# Antibody swaps against flagellar protein FlbD

Our target is flagellar protein FlbD from Acidobacteriota: MIELTRLNGHALYINADLIKYIEAAPDTMITLVTNEKTVVRESCQQVLELAHQYKVNLLRATWPTAADALTAKFAHNIEETSR

Our starting antibody Fv, numbered sequentially along its heavy (H:) and light (L:) chains: VH: QVQLTESGPGLVAPSQSLSITCTVSGFSLTDSSVHWVRQPPGKGLEWLVVIDIHDEEAYNSALKSRLSISKDNSKSQVFLKMNSLQTDDTAMYYCARGNPMDYWGQGTTLTVSS VL: DIELTQSPATLSVTPGDSVSLSCRASQSVSINLHWYQQKSHESPRLLIKYASELESGIPSRFSGSGSGTDFTLSINSVETEDFGMYFCQQDRSGSETFGGGTKLEIK

Modelled complex:
């Protein structure tokens, strides 16, 4: 979920995975895959950045720490050389 | 080809109500929000209200009790009503499209005087 | 309500000068700050959106910068058609506001 701002200033939470289009016309208008449309105060660029950061944060939470990732790579290399 | 045109009564007595119409062309009211903004003579701009594509409204907090906005998508018209007019409501009234406001009407003058 | 303070109130310049106009918000508006020009007896015209994006059809001598509370409109080499009023506007909150304006006039 990403947090956006309705025209009245109230918070709006959108499932970023359901966004089909983001366009400035001139309002920032988000079209969902259901073809539902909504207007937000954020710019198109701000919505893009929020959706990007949502995906980054999700993937980061499923990945091990840098130490864990290095250990996993090292274990992979040992397995390949034992063949 | 985007145009907005305001029309209103011109002169209104104190304590009466203002009703002004914004007629739009070159775009649909289902695709863009419309704002009302006023400008007293020789003064700056004052934002009044917006209505969006889903008829959601936001108001100038100082004027909220006196303002209402509505629209008729089929007629391409947006309506502003302001109650309890006083002489300091004398201004040019504009309608404008979108956030930010990329197209403005020419404005209509309202004079509040006895 | 978010108050926008524009300075200076009046700026007297000769064509060809470069100028900067200030807009300060009473609280953060992020990048939700737009600039308009209003010439005498005309409707306002959008110049800059979201602090720094030039509106289509606006000359490149106009530029905007800032975020949060402090914003600047810059005009590189002022031309005679640039004289008039300049307003900043925030739309971060549900009650939008304009600054008081800066008058750009010929010296």
């Amino acid at each position: 979920m990403i947090e956006l701002t309705r025209l009245n200033g109230h918070a709006l939470y959108i499932n970023a995975d359901l966004i089909k289009y983001i366009e400035a016309a001139p309002d920032t208008m988000i079209t969902l895959v259901t073809n539902e449309k909504t207007v937000v105060r954020e710019s198109c660029q701000q919505v893009l950045e929020l959706a990007h950061q949502y995906k980054v944060n999700l993937l980061r939470a499923t990945w091990p720490t840098a130490a864990d990732a290095l250990t996993a790579k090292f274990a992979h290399n040992i397995e390949e050389t034992s063949r | 080809q985007v145009q907005l045109t305001e029309s209103g009564p011109g002169l209104v007595a104190p304590s009466q109500s203002l009703s002004i119409t914004c007629t739009v062309s070159g775009f649909s009211l289902t695709d863009s929000s419309v704002h009302w903004v006023r400008q007293p003579p020789g003064k700056g701009l004052e934002w009044l209200v917006v209505i969006d594509i889903h008829d959601e409204e936001a108001y100038n907090s100082a004027l909220k009790s006196r303002l209402s906005i509505s629209k008729d998508n089929s007629k391409s018209q947006v309506f502003l009503k302001m109650n309890s007019l006083q002489t300091d409501d004398t201004a040019m009234y504009y309608c404008a499209r979108g956030n930010p406001m990329d197209y403005w009407g020419q404005g209509t003058t309202l004079t509040v005087s006895s | 309500d978010i108050e926008l303070t524009q300075s200076p109130a009046t700026l007297s310049v000769t064509p060809g000068d470069s100028v900067s106009l200030s807009c300060r918000a009473s609280q953060s508006v992020s990048i939700n700050l737009h600039w308009y020009q209003q010439k005498s007896h005309e409707s306002p015209r959008l110049l800059i959106k979201y602090a720094s994006e030039l509106e289509s059809g606006i000359p490149s001598r106009f530029s905007g910068s800032g975020s949060g509370t402090d914003f600047t409109l810059s005009i590189n080499s002022v031309e005679t058609e640039d004289f008039g009023m300049y307003f900043c506007q925030q739309d971060r909150s549900g009650s939008e506001t304009f600054g008081g304006g800066t008058k750009l006039e010929i010296k």

Every structure and binding outcome here is a computer prediction, not a measurement.

## L:Y50V and L:E96M

We begin on the light chain, where L:Tyr50 rests on Ser43 and L:Glu96 forms a salt bridge with Arg41. Residues without a prefix belong to the target. At first pass, swapping in valine and methionine seems to help predicted binding, so this mutant becomes the parent, the design we build on.

Valine still meets Ser43, while methionine only grazes Leu7 and Arg41. L:Arg92 loses its salt bridge to Glu42, but L:Asn32 gains a hydrogen bond to Gln46, and the L:Gly94 backbone gains one to Arg41. Perhaps these outweigh the lost charge pairs.

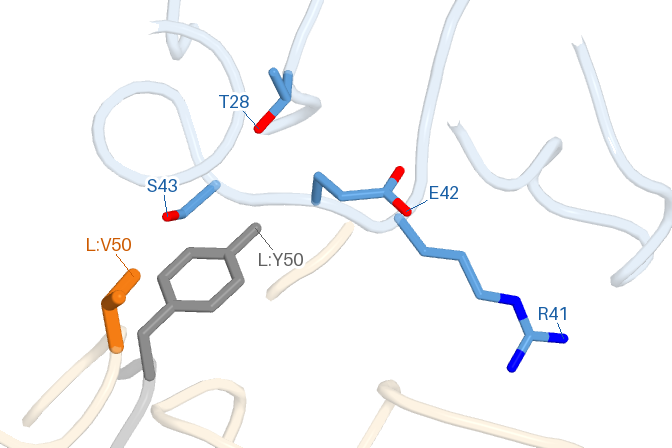
L:Y50V beside Thr28, Arg41, Glu42 and Ser43, with the old side chain gray, the new one orange and the target blue. Dashes in these pictures mark polar contacts in a single prediction; the description keeps to bonds found in a majority of the models.

## H:I53V and L:R92N

H:Ile53 packs against Val39, while L:Arg92 now only brushes Arg41 and Gln46. With both shortened, the mutant is predicted to bind less strongly than the parent.

Valine hardly reaches Met29 or Val39, and asparagine just skims Arg41. The hydrophobic patch may need isoleucine's extra carbon.

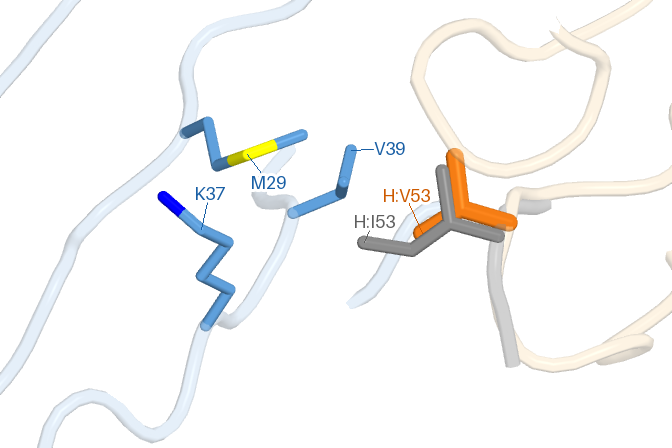
H:I53V with Met29, Lys37 and Val39.

## H:R97K and H:G98R

In CDR-H3, H:Arg97 lightly touches Pro26, and H:Gly98 sits by Pro26 and Asp27. With lysine and arginine here, predicted binding strength falls far below the parent's.

No reliable pose emerges, so contacts cannot tell us why. Possibly there is little room beyond glycine.

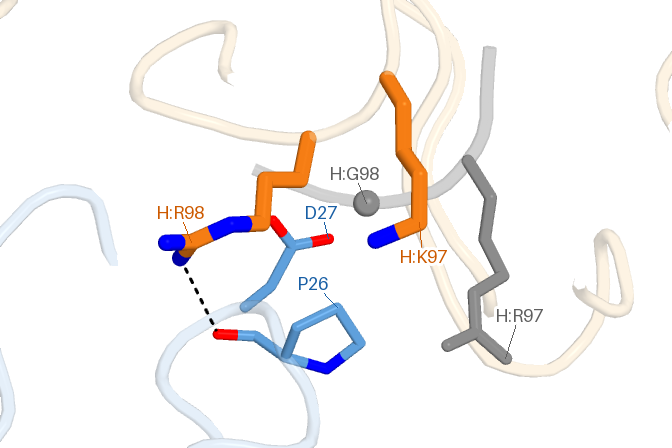
H:R97K and H:G98R near Pro26 and Asp27.

## H:S33R and H:D52F

H:Ser33 hydrogen-bonds to Asp27 through both backbone and side chain, and H:Asp52 grazes Leu7. Put in arginine and phenylalanine, and the model calls the binder likely far looser than the parent.

The antibody cannot be placed with confidence. Arginine could pair with Asp27 in principle, but these large side chains may simply not fit.

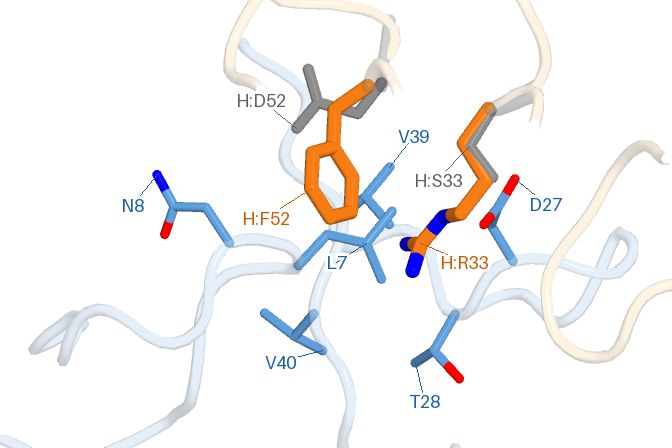
H:S33R and H:D52F laid onto the parent's pose, near Leu7, Asn8, Asp27 and Val39.

## H:S33L and L:R92K

Again we replace H:Ser33, the partner of Asp27, along with L:Arg92, at the fringe of Arg41 and Gln46. The change to leucine and lysine severely hurts predicted binding.

The pose is again uncertain. Leucine adds bulk and has no hydroxyl for Asp27, which makes it the likelier culprit.

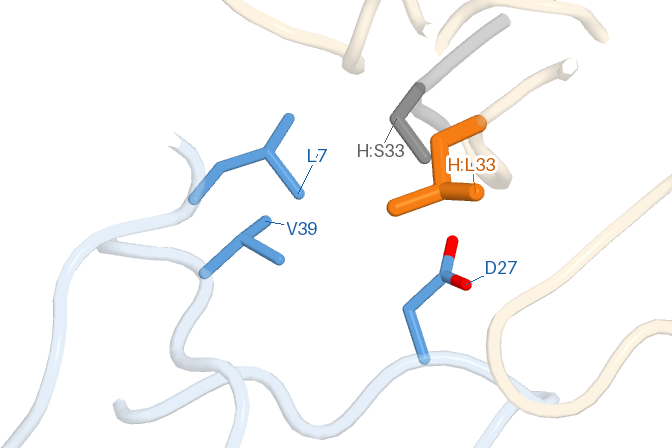
H:S33L with Leu7, Asp27 and Val39.

## H:H54N and L:S93K

H:His54 hydrogen-bonds to the Lys37 backbone, and L:Ser93 scarcely touches Arg41. Asparagine and lysine together seem to help predicted binding, and we have a new parent.

Asparagine keeps the bond, lysine stays peripheral, and H:Ile53 now packs on Met29 too. A compact amide may let CDR-H2 settle against this strand, though we cannot separate the swaps.

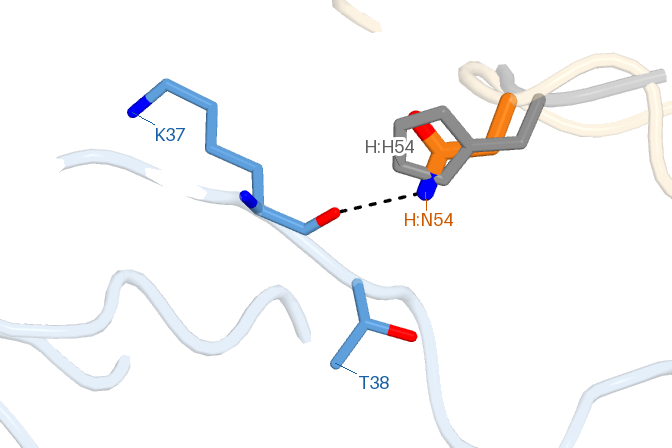
H:H54N beside Lys37 and Thr38.

## H:N54S and L:D91E

H:Asn54 holds that bond to Lys37, while the L:Asp91 backbone bonds to Arg41. With serine and glutamate, the mutant is expected to bind the target less strongly than the parent.

Glutamate preserves its backbone bond. Serine loses the bond to Lys37, probably for lack of reach, and H:Ile53 slips off Met29.

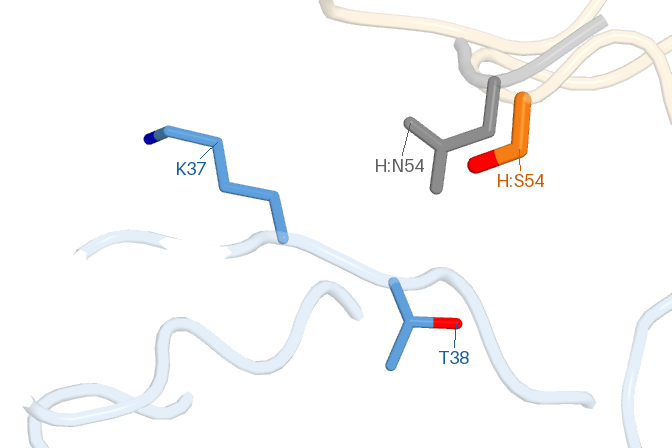
H:N54S beside Lys37 and Thr38.

## H:A58G and L:V50Y

H:Ala58 packs against Asn8, and L:Val50 against Ser43. We trim one to glycine and return the other to tyrosine. Computed binding strength comes out higher than the parent's, so both swaps carry forward.

Glycine barely meets Asn8. Tyrosine lies across Glu42 and Ser43 and bonds to the Arg41 backbone. L:Arg92 regains Glu42 and L:Met96 packs on Arg41, although H:Ser32 and L:Ser30 lose their hydrogen bonds. A closer fit around Arg41 may explain the gain. Notice that both removing and restoring tyrosine have accompanied improvements, so context matters.

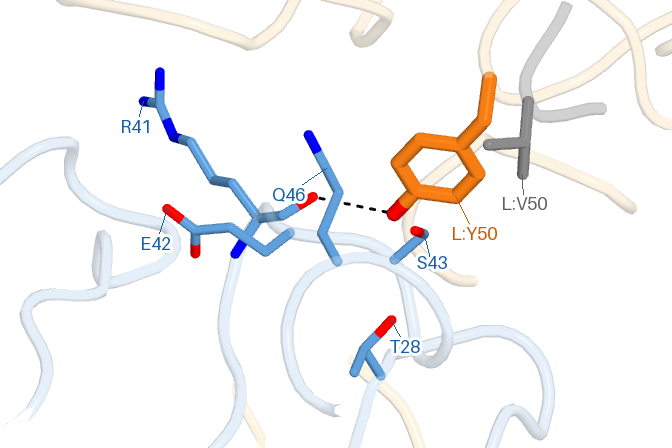
L:V50Y among Arg41, Glu42, Ser43 and Gln46.

## H:I53T and H:G98E

H:Ile53 covers Met29 and Val39, and H:Gly98 skims Pro26 and Asp27. With threonine and glutamate, the prediction is a much looser binder than the parent.

Threonine largely gives up the hydrophobic patch. Glutamate packs on Pro26 and bonds to the Asp27 backbone, but brings its negative charge close to Asp27's. Repulsion and lost packing could both contribute.

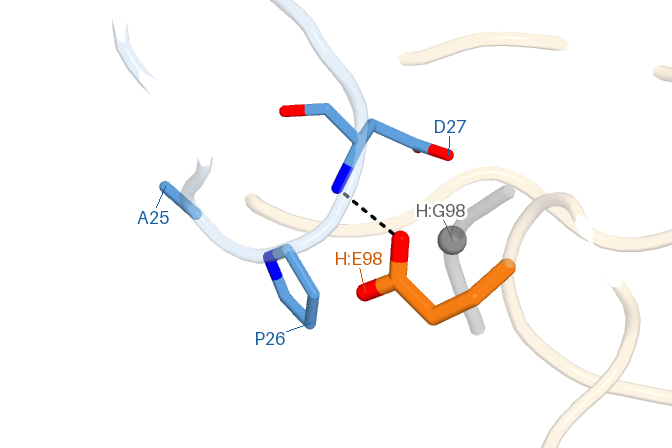
H:G98E near Ala25, Pro26 and Asp27.

## H:S32W and H:D102S

H:Ser32 makes faint contact with Ala25, Pro26 and Asp27, while H:Asp102 packs on Pro26. The change to tryptophan and serine hurts modelled binding.

Tryptophan covers Ala25 and Pro26, but serine retreats from Pro26 and H:Ile53 loses Met29. The new packing apparently fails to repay those losses.

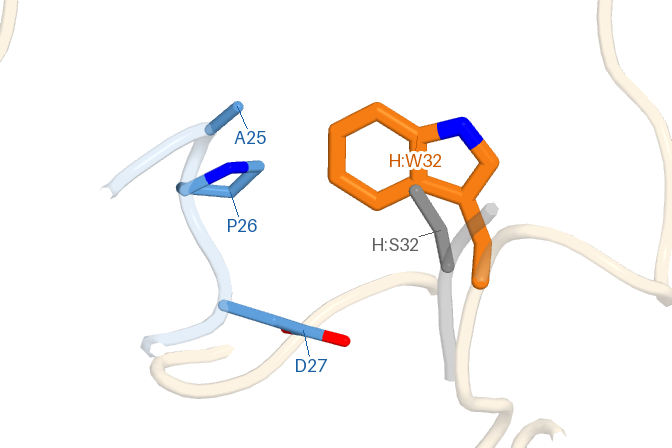
H:S32W beside Ala25, Pro26 and Asp27.

## H:N99H and L:M96D

H:Asn99 rests on Leu7 and bonds to Asp27 through its backbone, and L:Met96 lies against Arg41. On a first look, histidine and aspartate seem to hurt predicted binding.

Histidine keeps those contacts and adds Arg41, and aspartate makes a salt bridge with Arg41. The contacts don't explain the drop. Still, the earlier mutant that removed an acid here improved, so burying this charge may cost more than the bridge returns.

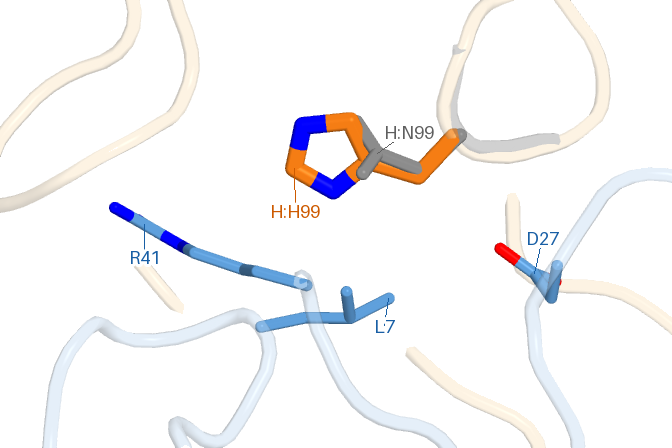
H:N99H with Leu7, Asp27 and Arg41.

## H:S33G and L:G94D

H:Ser33 grips Asp27 with side chain and backbone, and the L:Gly94 backbone bonds to Arg41. Given glycine and aspartate, this mutant binds less strongly than the parent in the model.

The backbone bonds survive, but the hydroxyl's bond is gone and H:Ile53 shifts from Met29 toward Lys37. Since glycine cannot crowd anything, the hydroxyl itself probably matters.

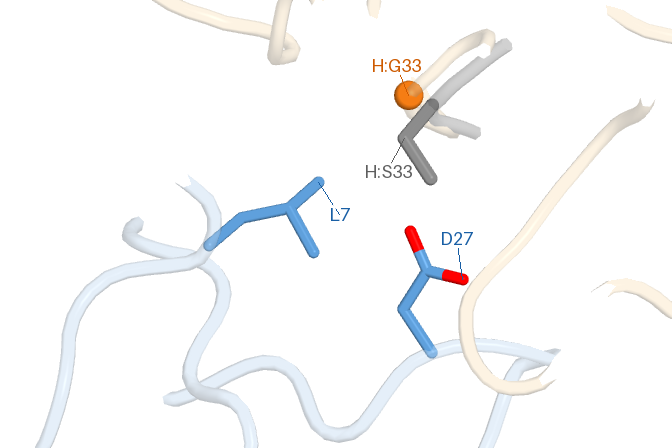
H:S33G near Leu7 and Asp27.

## H:S32I and L:G94D

Now the same swap at L:Gly94, whose backbone holds Arg41, comes with isoleucine for H:Ser32, which skirts Ala25 through Asp27. Predicted binding strength is about level with the parent's, and the parent stays.

Isoleucine packs on Pro26, and aspartate retains the backbone bond. L:G94D looks tolerable, which points toward H:S33G as the previous mutant's problem.

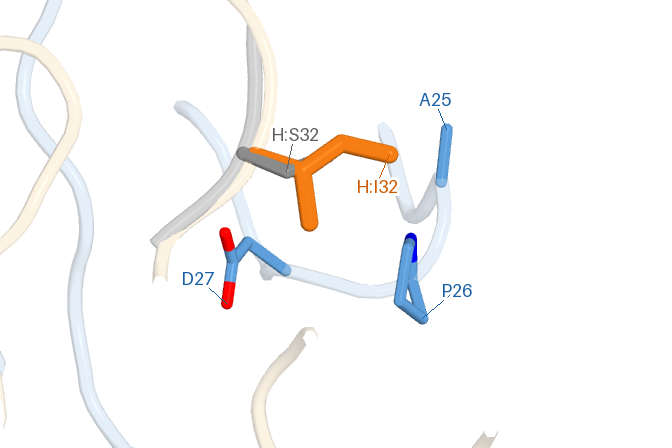
H:S32I beside Ala25, Pro26 and Asp27.

## H:G58Y and L:S30T

H:Gly58 hardly touches Asn8, and L:Ser30 hardly touches Gln46. With tyrosine and threonine, the model expects a looser binder than the parent.

Yet tyrosine packs on Asn8, threonine hydrogen-bonds to Gln46, and H:Ser32 bonds to the Ala25 backbone again. These contacts leave the decline unexplained.

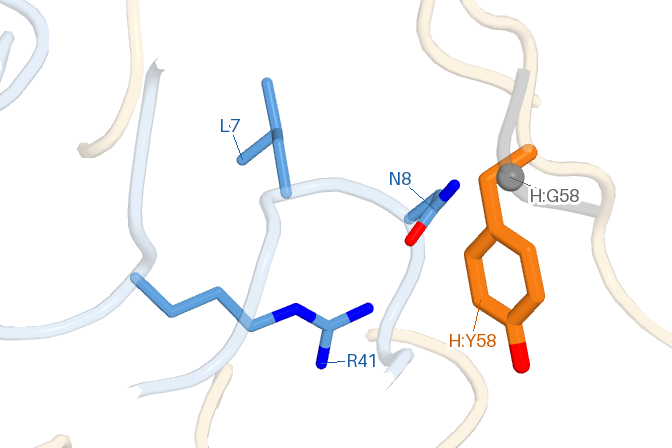
H:G58Y with Leu7, Asn8 and Arg41.

## H:V50H and H:D52L

H:Val50 packs against Leu7, and H:Asp52 grazes Leu7 and Val39. Changing them to histidine and leucine badly hurts predicted binding.

We get no trustworthy pose to inspect. Histidine may crowd Leu7, and this is another sharp drop involving a hydrophobic replacement for H:Asp52, which might help shape its loop.

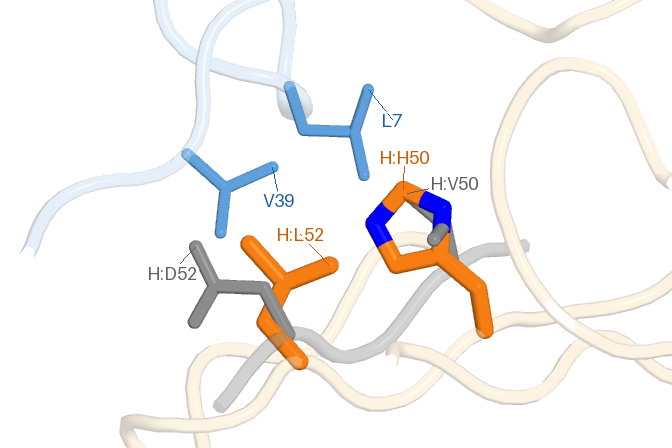
H:V50H and H:D52L near Leu7 and Val39.

## L:Y50T and L:D91P

L:Tyr50 spans Glu42 and Ser43 and bonds to the Arg41 backbone. L:Asp91 packs on Arg41 and bonds to it through its own backbone. Threonine and proline seem roughly neutral for predicted binding, so we keep the parent.

Threonine only brushes Ser43, and L:Asn32 loses its bond to Arg41, while proline keeps the backbone bond. New CDR-H2 packing on Arg6, Leu7 and Lys37 may compensate. Tyrosine appears dispensable here.

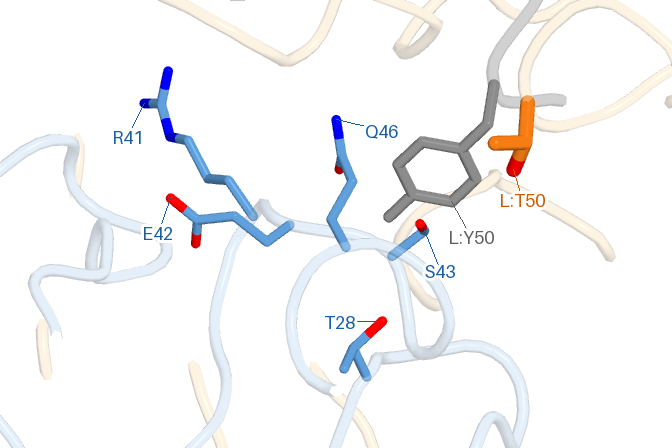
L:Y50T among Arg41, Glu42, Ser43 and Gln46.

## H:N54R and H:P100L

H:Asn54 bonds to the Lys37 backbone, and H:Pro100 lightly touches Pro26. With arginine and leucine, the mutant is predicted to bind far less strongly than the parent.

Arginine keeps the bond and adds packing on Thr38, leucine grazes Asp27, and L:Arg92 loses its salt bridge. That hardly explains so large a drop. Perhaps proline braces CDR-H3, or arginine's charge sits poorly near Lys37.

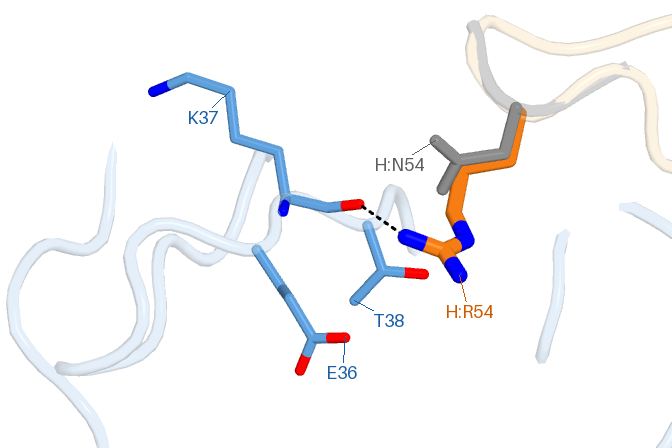
H:N54R with Glu36, Lys37 and Thr38.

## What FlbD wants from a binder

The best design carries H:H54N, H:A58G, L:S93K and L:E96M, with L:Tyr50 restored. It is predicted to bind far better than the starting antibody, with a confidently modelled interface.

Here is its sequence: VH: QVQLTESGPGLVAPSQSLSITCTVSGFSLTDSSVHWVRQPPGKGLEWLVVIDINDEEGYNSALKSRLSISKDNSKSQVFLKMNSLQTDDTAMYYCARGNPMDYWGQGTTLTVSS VL: DIELTQSPATLSVTPGDSVSLSCRASQSVSINLHWYQQKSHESPRLLIKYASELESGIPSRFSGSGSGTDFTLSINSVETEDFGMYFCQQDRKGSMTFGGGTKLEIK

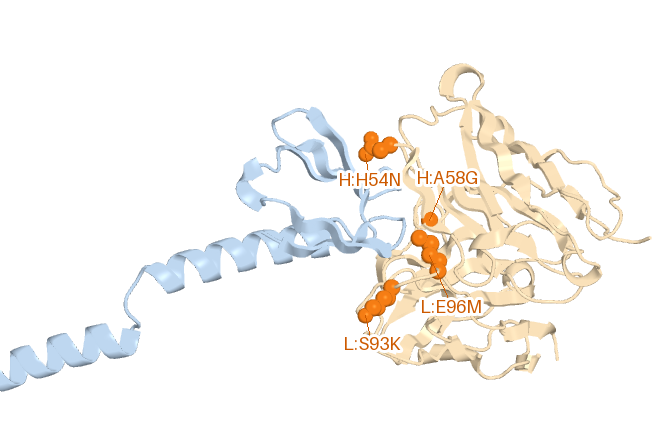
The final complex, with the target pale blue, the binder pale orange and side chains that differ from the start as orange spheres.

The swaps came in pairs, so lessons about single positions are inferences. On the heavy chain, the predictions favor a small hydroxyl at H:33 for Asp27, backed by the H:Asn99 backbone. They favor valine at H:50 against Leu7, isoleucine's hydrophobic reach at H:53 over Met29 and Val39, and a compact amide at H:54 for the Lys37 backbone. H:Glu56 pairs with Arg6, while H:Arg97 and H:Asp102 flank Pro26.

On the light chain, the favored design surrounds Arg41 with hydrogen bonds from L:Asn32, L:Tyr50 and the backbones of L:91 and L:94, plus a neutral, flexible side chain at L:96. L:Arg92 pairs with Glu42, and L:Ile31 and L:Asn32 meet Gln46. L:50, L:91 and L:94 seem to allow some variety.

The predictions argue against bulk at H:33 or H:58, charged replacements for H:Gly98, hydrophobic replacements for H:Asp52, and shortening H:Ile53. Extra contacts alone, even a salt bridge to Arg41, are no assurance of better predicted binding.